The site on this DUF86 domain-containing protein poses a mixed chemical problem: its helices expose a patch of aliphatic side chains, bordered by amides and by charges of both signs. A binder has to cover the nonpolar surface while making up for any water it strips from the polar groups. Here the binder is a 113-residue nanobody.

Target sequence: MIDKEFIKTKLFLIKSYYEELEQILSFSDSEIKEDFIKLRAIERVIQLIVDEIIDINNHIVRYHPLKLPNDFQSSFLILAENNILPESFAKKIAPVVGLRNRLVHRYEKIDLDLLLNLIRKNKDDFIEYVKHILDFIQKS

Starting nanobody: QVQLQESGGGLVQPGGSLRLSCAASGTLDDDAWMGWYRQAPGKERELVASIFGYASIIYAESVEGRFTISRDNVKNTLYLQMNSLKPEDTAMYYCRDIWTGSWGQGTQVTVSS

The two are predicted to dock like this:
């Protein structure tokens, strides 16, 4: 059985980290690129958000009665197959785990302008995720 | 290291269409970040479109609404569908793996009446 209070606590953390991300993104791309503190803060905040999302997904997959696939699939796609997330949304957001992993390693220079553009265009996916999970736990 | 090979360029009249393909030698992961760039004569190479994963897409303003980037993971191929072509789209078009910085050799697109 899922622990709804566990999930709600993590959804609150995601919202809080999203607000921190918004504060950093209120600076221009030039200001962010020229300040390693802001760059590290963005990387860390994204890591924190994604880690909370992964924890929620894993909790649901482990403790909610789900139809599981025969082959390995990401936890986002498992939730989509079980109508917890829309399929198109799950496919859009699933690669964020790979983004998080690449930001942690930081061994190669990334095109920072393109990275910031990607983050700005897609950050609202985190809030959309929160809304879908809230809807799910209210109905289950 | 993934090797990239573009194809599908050519000469086309204004208003015409072309579809560019980029074959990758390795597997494109679900979190791949791939892009199309172009370089017109006398200009710097510029981003045309990128796709992160399957659906997180960025277009240059000059091509938005006319070009569509997509990928086929079974074929390990990146596509650029180019519609309503203009003379300003004349350039060498390059495929790029944005994570690694690897480039293809390019394919020429020429839009001329």
């Amino acid at each position: 059985m899922i622990d709804k209070e566990f999930i709600k606590t993590k959804l609150f953390l995601i919202k809080s980290y999203y607000e921190e991300l918004e504060q950093i993104l209120s600076f221009s791309d030039s200001e962010i690129k020229e300040d390693f503190i802001k760059l590290r803060a963005i990387e860390r905040v994204i890591q924190l958000i994604v880690d909370e999302i992964i924890d929620i997904n894993n909790h649901i997959v482990r403790y909610h009665p789900l139809k599981l696939p025969n082959d390995f699939q990401s936890s986002f796609l498992i939730l989509a197959e079980n109508n917890i997330l829309p399929e198109s949304f799950a496919k859009k957001i699933a690669p964020v785990v790979g983004l998080r992993n690449r930001l942690v390693h930081r061994y190669e220079k990334i095109d920072l302008d393109l990275l910031l553009n990607l983050i700005r265009k897609n950050k609202d996916d985190f809030i959309e995720y929160v809304k879908h999970i809230l809807d799910f736990i209210q109905k289950s | 290291q993934v090797q990239l090979q573009e194809s599908g360029g050519g000469l086309v009249q204004p208003g015409g269409s072309l579809r560019l393909s980029c074959a990758a030698s390795g597997t494109l992961d679900d979190d791949a970040w791939m892009g199309w760039y172009r370089q017109a004569p006398g200009k710097e190479r510029e981003l045309v479109a990128s796709i992160f994963g399957y659906a997180s897409i960025i277009y240059a303003e000059s091509v938005e609404g006319r070009f569509t980037i997509s990928r086929d993971n079974v074929k390990n191929t990146l596509y650029l569908q180019m519609n309503s072509l203009k003379p300003e789209d004349t350039a060498m078009y390059y495929c790029r793996d944005i994570w690694t910085g690897s480039w293809g050799q390019g394919t020429q697109v020429t839009v001329s009446s």

All structures are predictions, and each effect on binding is inferred from the modelled interface, not measured. Residues are numbered sequentially along each chain, without an antibody numbering scheme.

At the start, the binder's CDR1 forms a salt bridge from Asp31 to target Arg102 and lays Trp33 on target Leu114, Leu115 and Leu118. In CDR2, Phe52 covers target Pro95, Leu99 and Leu118, and Ser56 hydrogen-bonds to target Asn122. In CDR3, Ile98 meets target Leu114, and Trp99 rests on target Leu99, Arg102 and Ile110.

Round 1 makes two CDR2 changes, F52P and A55G, and predicted binding is stronger. Proline keeps only target Leu118 of the phenylalanine's partners, while glycine gives up alanine's contact with target Lys92 and grazes Leu118 and Asn122. Binder Tyr54 takes over target Pro95, and binder Asp29 gains a salt bridge to target Arg102. The smaller residues may let their neighbours settle, though neither change can be credited alone here. This design becomes the incumbent.

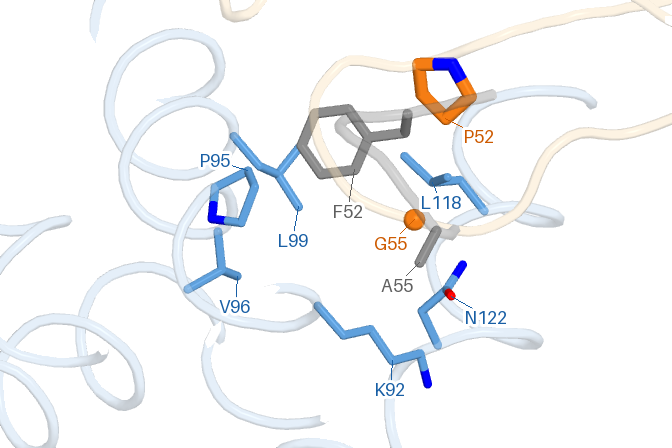
F52P and A55G near target Lys92, Pro95, Leu99, Leu118 and Asn122, with old side chains gray, new ones orange and target residues blue. These views use one predicted model apiece and draw its polar contacts as dashes; the description keeps to bonds found in a majority of the models.

Round 2 pairs P52L with Y54R, giving much weaker predicted binding. The binder's Tyr54 lies against target Pro95, Val96, Leu99 and Asn122, hydrogen-bonding to Asp125 and the Asn122 backbone; arginine merely skims target Lys91 and Pro95. Leucine at 52 touches target Pro95 instead of Leu118, the pose shifts, and binder Ser56 loses both hydrogen bonds to target Asn122. Neither change is kept.

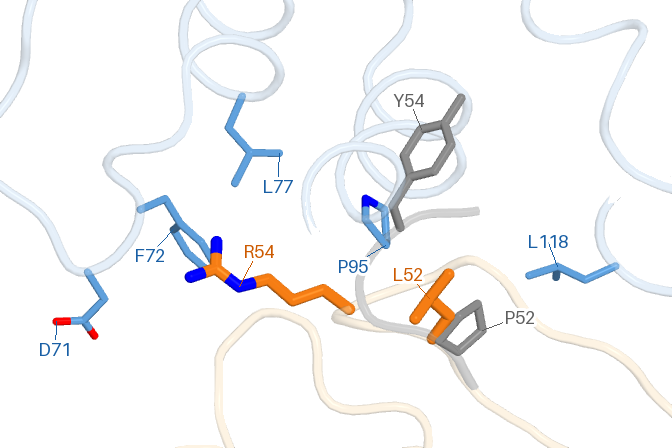
P52L and Y54R with target Asp71, Phe72, Leu77, Pro95 and Leu118, the old binder overlaid on the new pose.

With Y54M in round 3, predicted binding is again much weaker. Methionine is hydrophobic but has neither tyrosine's flat ring nor its hydroxyl. Losing both is a plausible cause, although the variant cannot be placed reliably enough to read its contacts.

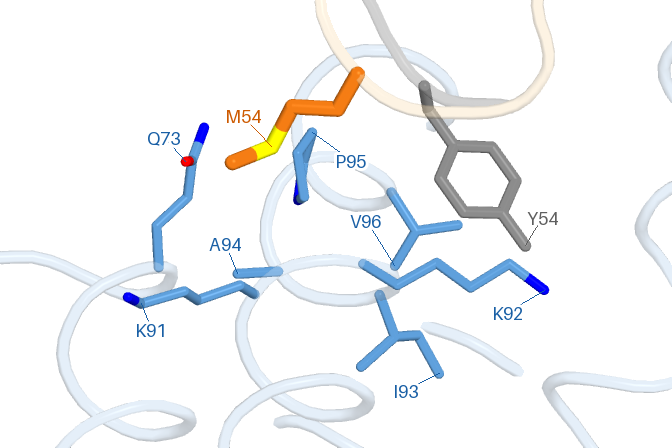
Y54M overlaid on the earlier pose, near target Lys92, Ile93, Pro95 and Val96.

Round 4 tries Y54F, and predicted binding is weaker. Phenylalanine preserves the ring's packing and adds target Ile93, but cannot hydrogen-bond to target Asp125 or the Asn122 backbone. Since only the hydroxyl is removed, those bonds appear to matter in their own right. Tyrosine stays.

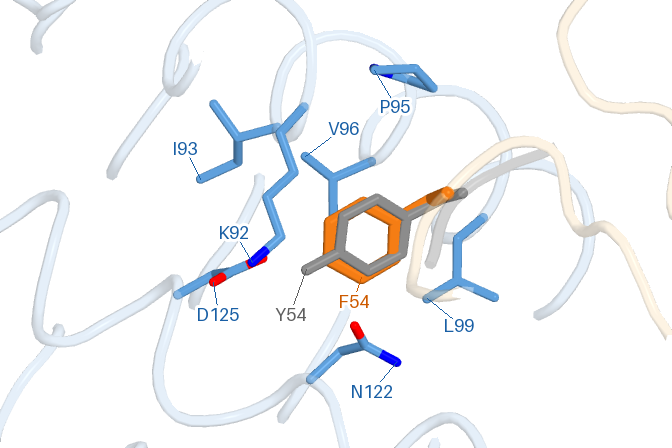
Y54F among target Ile93, Pro95, Val96, Leu99, Asn122 and Asp125.

Combining D31Y in CDR1 with I98W in CDR3, round 5 yields much weaker predicted binding. The changes remove the aspartate that pairs with target Arg102 and put a bulky indole where isoleucine meets target Leu114. Lost charge pairing or crowding could be responsible, but no dependable pose emerges and the two changes are not separated.

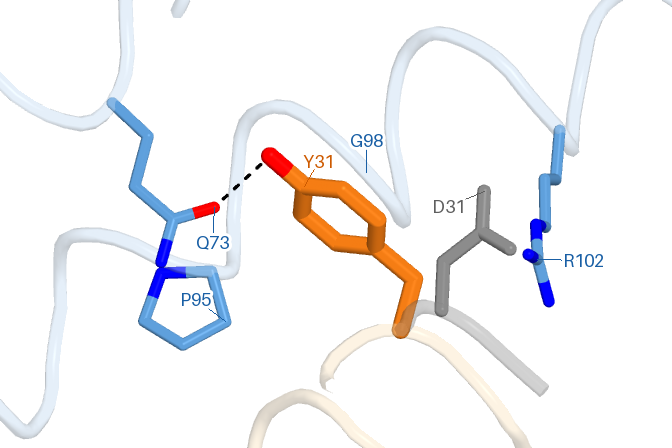
D31Y beside target Gln73, Pro95, Gly98 and Arg102.

In round 6, the CDR1 change D29I makes predicted binding much weaker. Aspartate's salt bridge to target Arg102 disappears, and isoleucine finds no lasting partner. Binder Asp31 also stops packing against target Gly98 and Arg102, and a new contact from binder Ile98 to target Ile110 does not compensate. The acid at 29 may help hold this loop near the arginine.

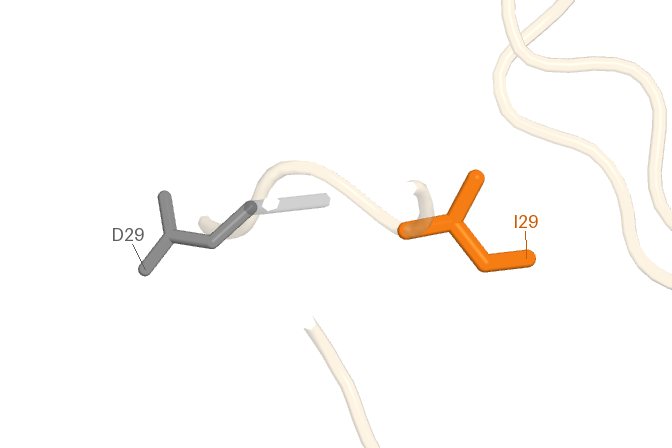
D29I, with the old binder overlaid on the new pose and no target residue near enough to draw.

Round 7 introduces W33Y, also in CDR1; predicted binding is much weaker. Tryptophan spans target Ile110, Leu114, Leu115 and Leu118, whereas tyrosine reaches only Leu114 and Leu118. A hydrogen bond appears between binder Tyr37 and target Asp111, but the indole's broad coverage of aliphatic surface seems worth more.

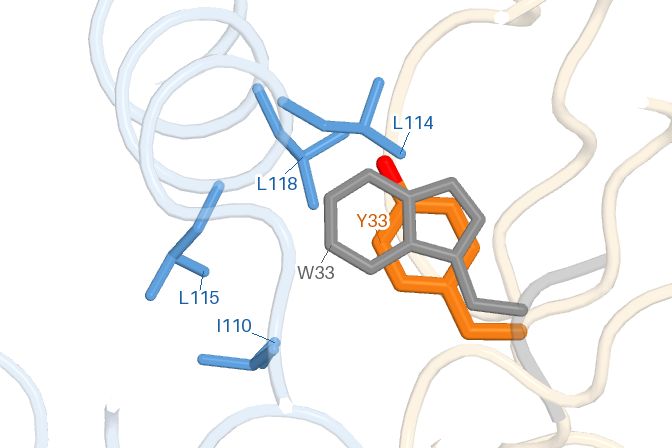
W33Y against target Ile110, Leu114, Leu115 and Leu118.

The CDR2 change I58L in round 8 gives stronger predicted binding. Isoleucine packs against target Asn117, while leucine only brushes Asn117 and Leu114, so the contacts do not explain the gain. Leu58 joins Pro52 and Gly55 in the incumbent.

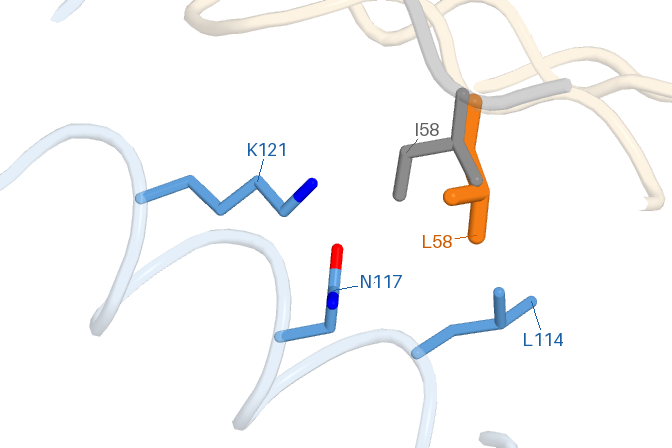
I58L near target Leu114, Asn117 and Lys121.

Round 9 applies W33F and G55D together, and predicted binding becomes much weaker. The variant has no trustworthy pose. Phenylalanine offers the target's leucine patch less surface than tryptophan, and aspartate adds bulk and charge where glycine sits close to target Leu118 and Asn122. Either could contribute.

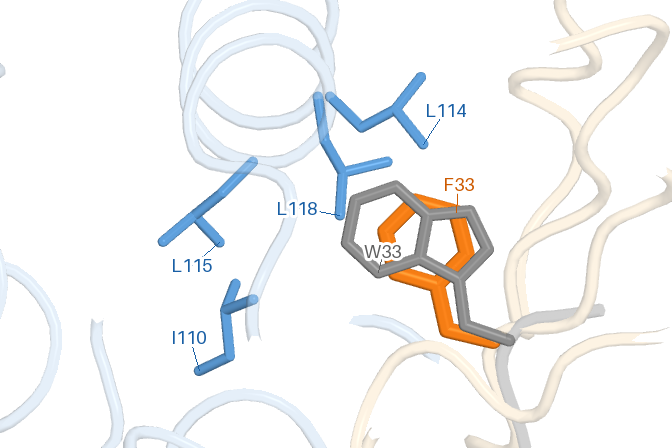
W33F facing target Ile110, Leu114, Leu115 and Leu118.

Round 10 revisits Y54F on the incumbent carrying Leu58, and predicted binding is weaker once more. This time both rings contact the same target residues: Ile93, Pro95, Val96, Leu99 and Asn122. That points more cleanly to the hydroxyl's lost bonds with target Asp125 and the Asn122 backbone.

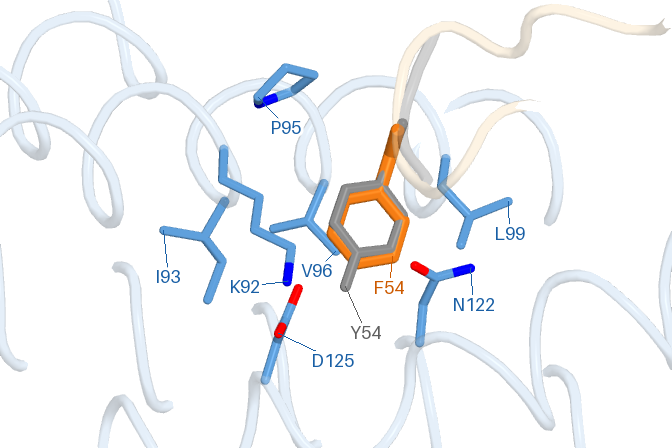
Y54F with target Ile93, Pro95, Val96, Leu99, Asn122 and Asp125.

S56K and L58V, both in CDR2, leave predicted binding much weaker in round 11. Lysine retains the backbone hydrogen bond to target Asn122 but loses the one made by serine's side chain. The shorter valine still grazes target Asn117 but no longer Leu114. A short hydroxyl probably suits the target amide better than a long amine, though valine may share the blame.

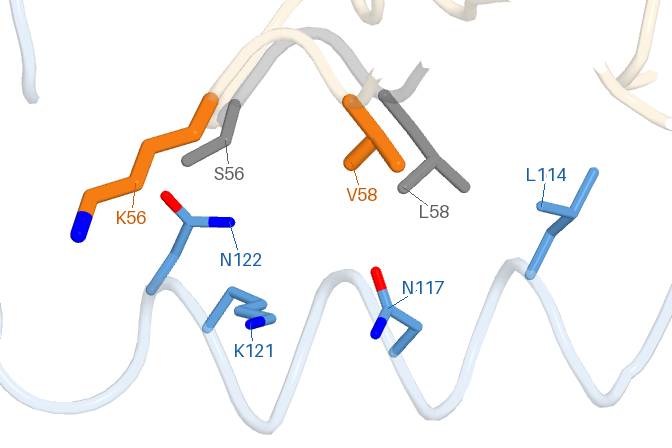
S56K and L58V beside target Leu114, Asn117, Lys121 and Asn122.

Round 12 restores a starting residue with P52F, and predicted binding is much weaker. Phenylalanine keeps target Leu118 and adds Pro95, yet binder Tyr54 loses its packing against target Ile93, Val96 and Leu99. The two rings apparently compete for space, which suggests that proline helps by letting the tyrosine seat fully.

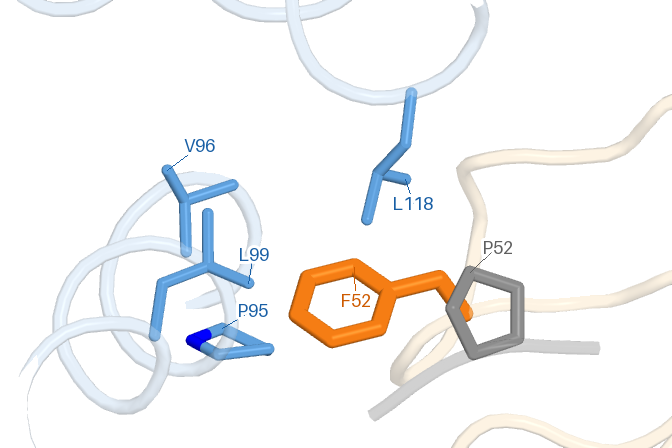
P52F next to target Pro95, Val96, Leu99 and Leu118.

After L58S in round 13, predicted binding is weaker. Leucine's glancing contacts with target Leu114 and Asn117 vanish, and serine makes no consistent replacement. Even loose nonpolar cover may be useful at this edge.

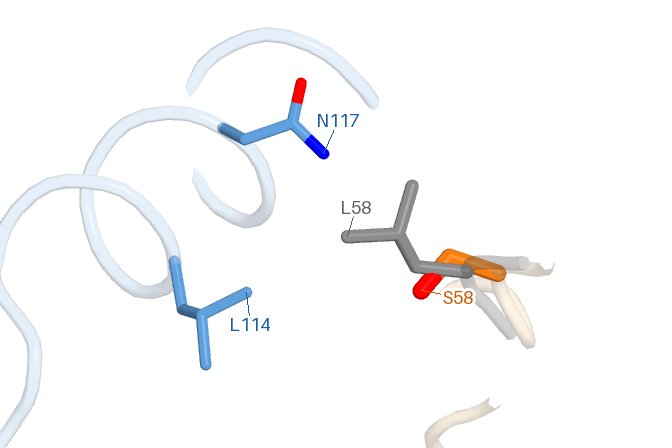
L58S near target Leu114 and Asn117.

Round 14 tests L58R, for which predicted binding is much weaker. Arginine packs against target Leu114 and Asn117 more fully than leucine does, so contact alone cannot account for the result. One possible cost is holding a charge beside nonpolar surface with no salt bridge to repay it. The incumbent keeps leucine.

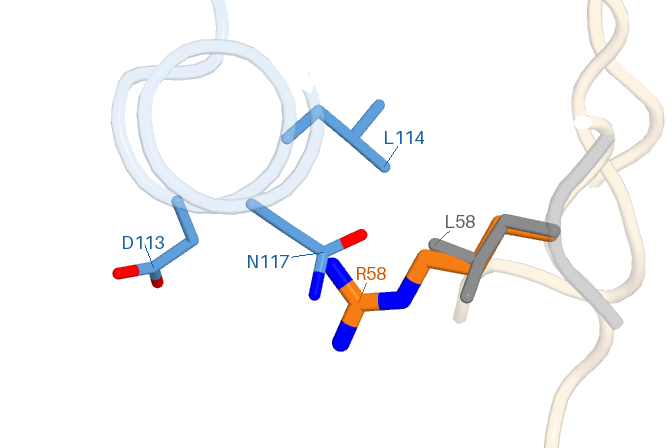
L58R alongside target Asp113, Leu114 and Asn117.

Round 15 joins A32W in CDR1 to G55A in CDR2 and produces much weaker predicted binding. Tryptophan, like the alanine it replaces, hardly reaches target Arg102. The new methyl at 55 presses on target Leu118 and Asn122, while binder Ser56 loses both hydrogen bonds to that asparagine. The methyl may act as a wedge, but an effect of the tryptophan cannot be excluded.

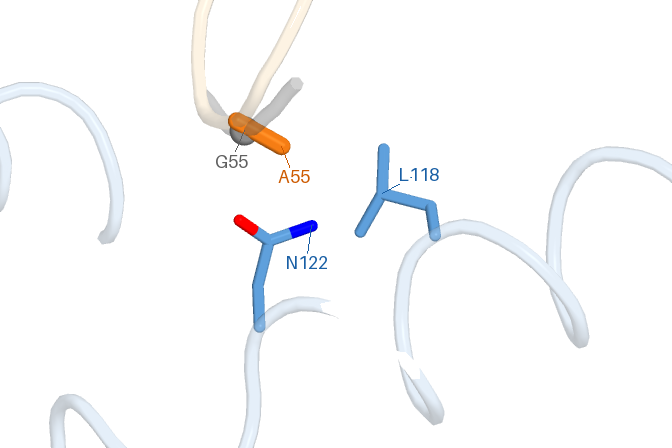
G55A against target Leu118 and Asn122.

With S50D in CDR2, round 16 also gives much weaker predicted binding. Serine lies at the fringe of target Leu114, and the aspartate variant cannot be positioned with confidence. A carboxylate would plausibly be poorly solvated so near the leucine patch.

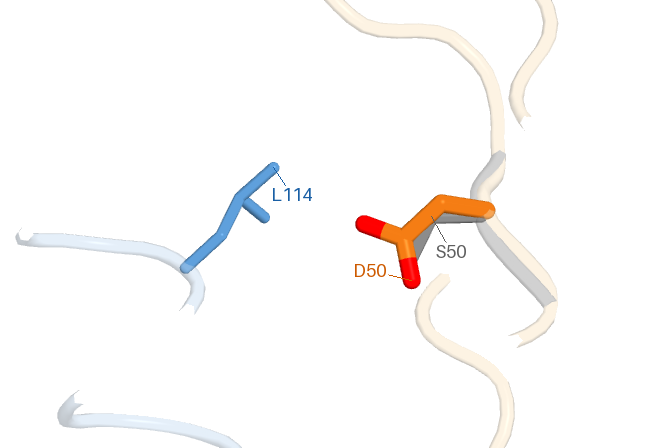
S50D overlaid on the earlier pose, beside target Leu114.

Round 17 makes the CDR1 change D30Y, and predicted binding is stronger. Aspartate has no stable partner here, whereas tyrosine packs against target Gln73, Pro95 and Gly98 and hydrogen-bonds to the Gly98 backbone. Glycine leaves a helix's main chain exposed, which probably suits a flat ring tipped with a hydroxyl. Tyr30 enters the incumbent.

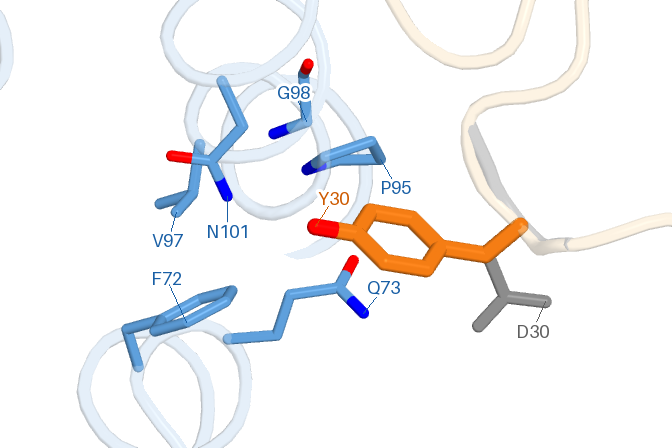
D30Y with target Gln73, Pro95, Val97, Gly98 and Asn101.

In round 18, G101W in CDR3 leaves predicted binding essentially unchanged. Where glycine makes no persistent contact, tryptophan lies against target Lys109 and hydrogen-bonds to its backbone, and binder Arg96 gains a salt bridge to target Asp111. However, binder Trp33 loses target Ile110, so gains and losses may cancel. The change is not carried forward.

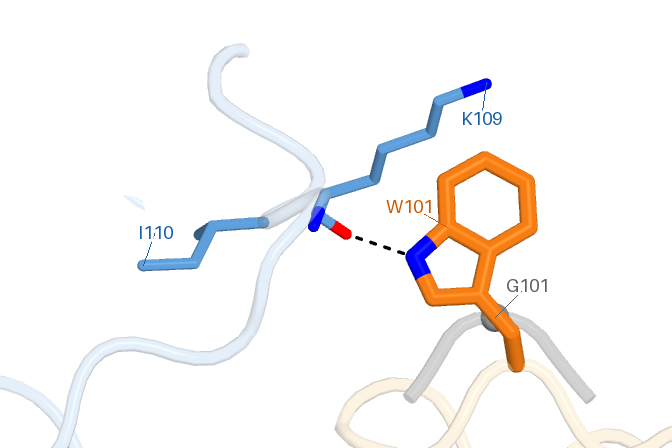
G101W beside target Lys109 and Ile110.

The best design overall is that of round 17, carrying D30Y, F52P, A55G and I58L. Its interface is modelled with confidence, and its predicted binding is much stronger than that of the starting nanobody.

Final sequence: QVQLQESGGGLVQPGGSLRLSCAASGTLDYDAWMGWYRQAPGKERELVASIPGYGSILYAESVEGRFTISRDNVKNTLYLQMNSLKPEDTAMYYCRDIWTGSWGQGTQVTVSS

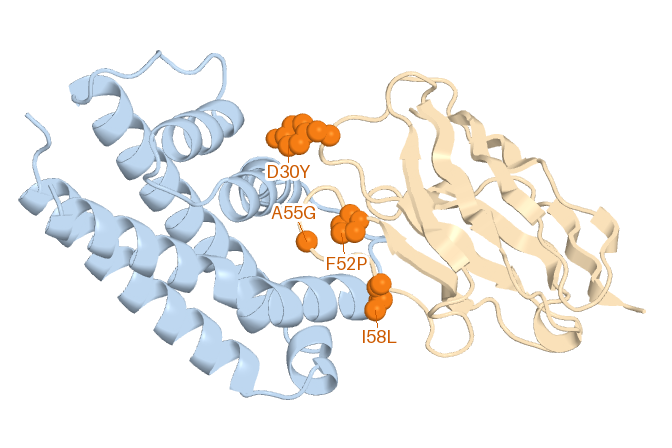
The whole final complex, with the target pale blue, the binder pale orange and the side chains that differ from the start as orange spheres.

For this target, the predictions favor aromatic side chains matched to their surroundings. Binder Trp33 covers the aliphatic patch of target Ile110, Leu114, Leu115 and Leu118, with binder Ile98 and Trp99 extending the nonpolar contact. Tyrosine suits places that offer both packing and a hydrogen bond: binder position 54, reaching target Asp125 and the Asn122 backbone, and position 30, reaching the backbone of target Gly98. At the polar border, the favored design keeps Ser56 on target Asn122 and acidic residues near target Arg102. Binder Asp31 makes that salt bridge in the final model; Asp29 is not among its main contacts, although replacing it with isoleucine is costly earlier.

The predictions also favor compact residues around binder Tyr54, namely proline at 52 and glycine at 55, the latter on evidence from paired changes only, and they prefer leucine at the edge position 58. They disfavor a smaller ring at 33, loss of the hydroxyl at 54, aspartate at 50 or arginine at 58 beside target Leu114, and bulk that gains contacts of its own by displacing a well-seated neighbour.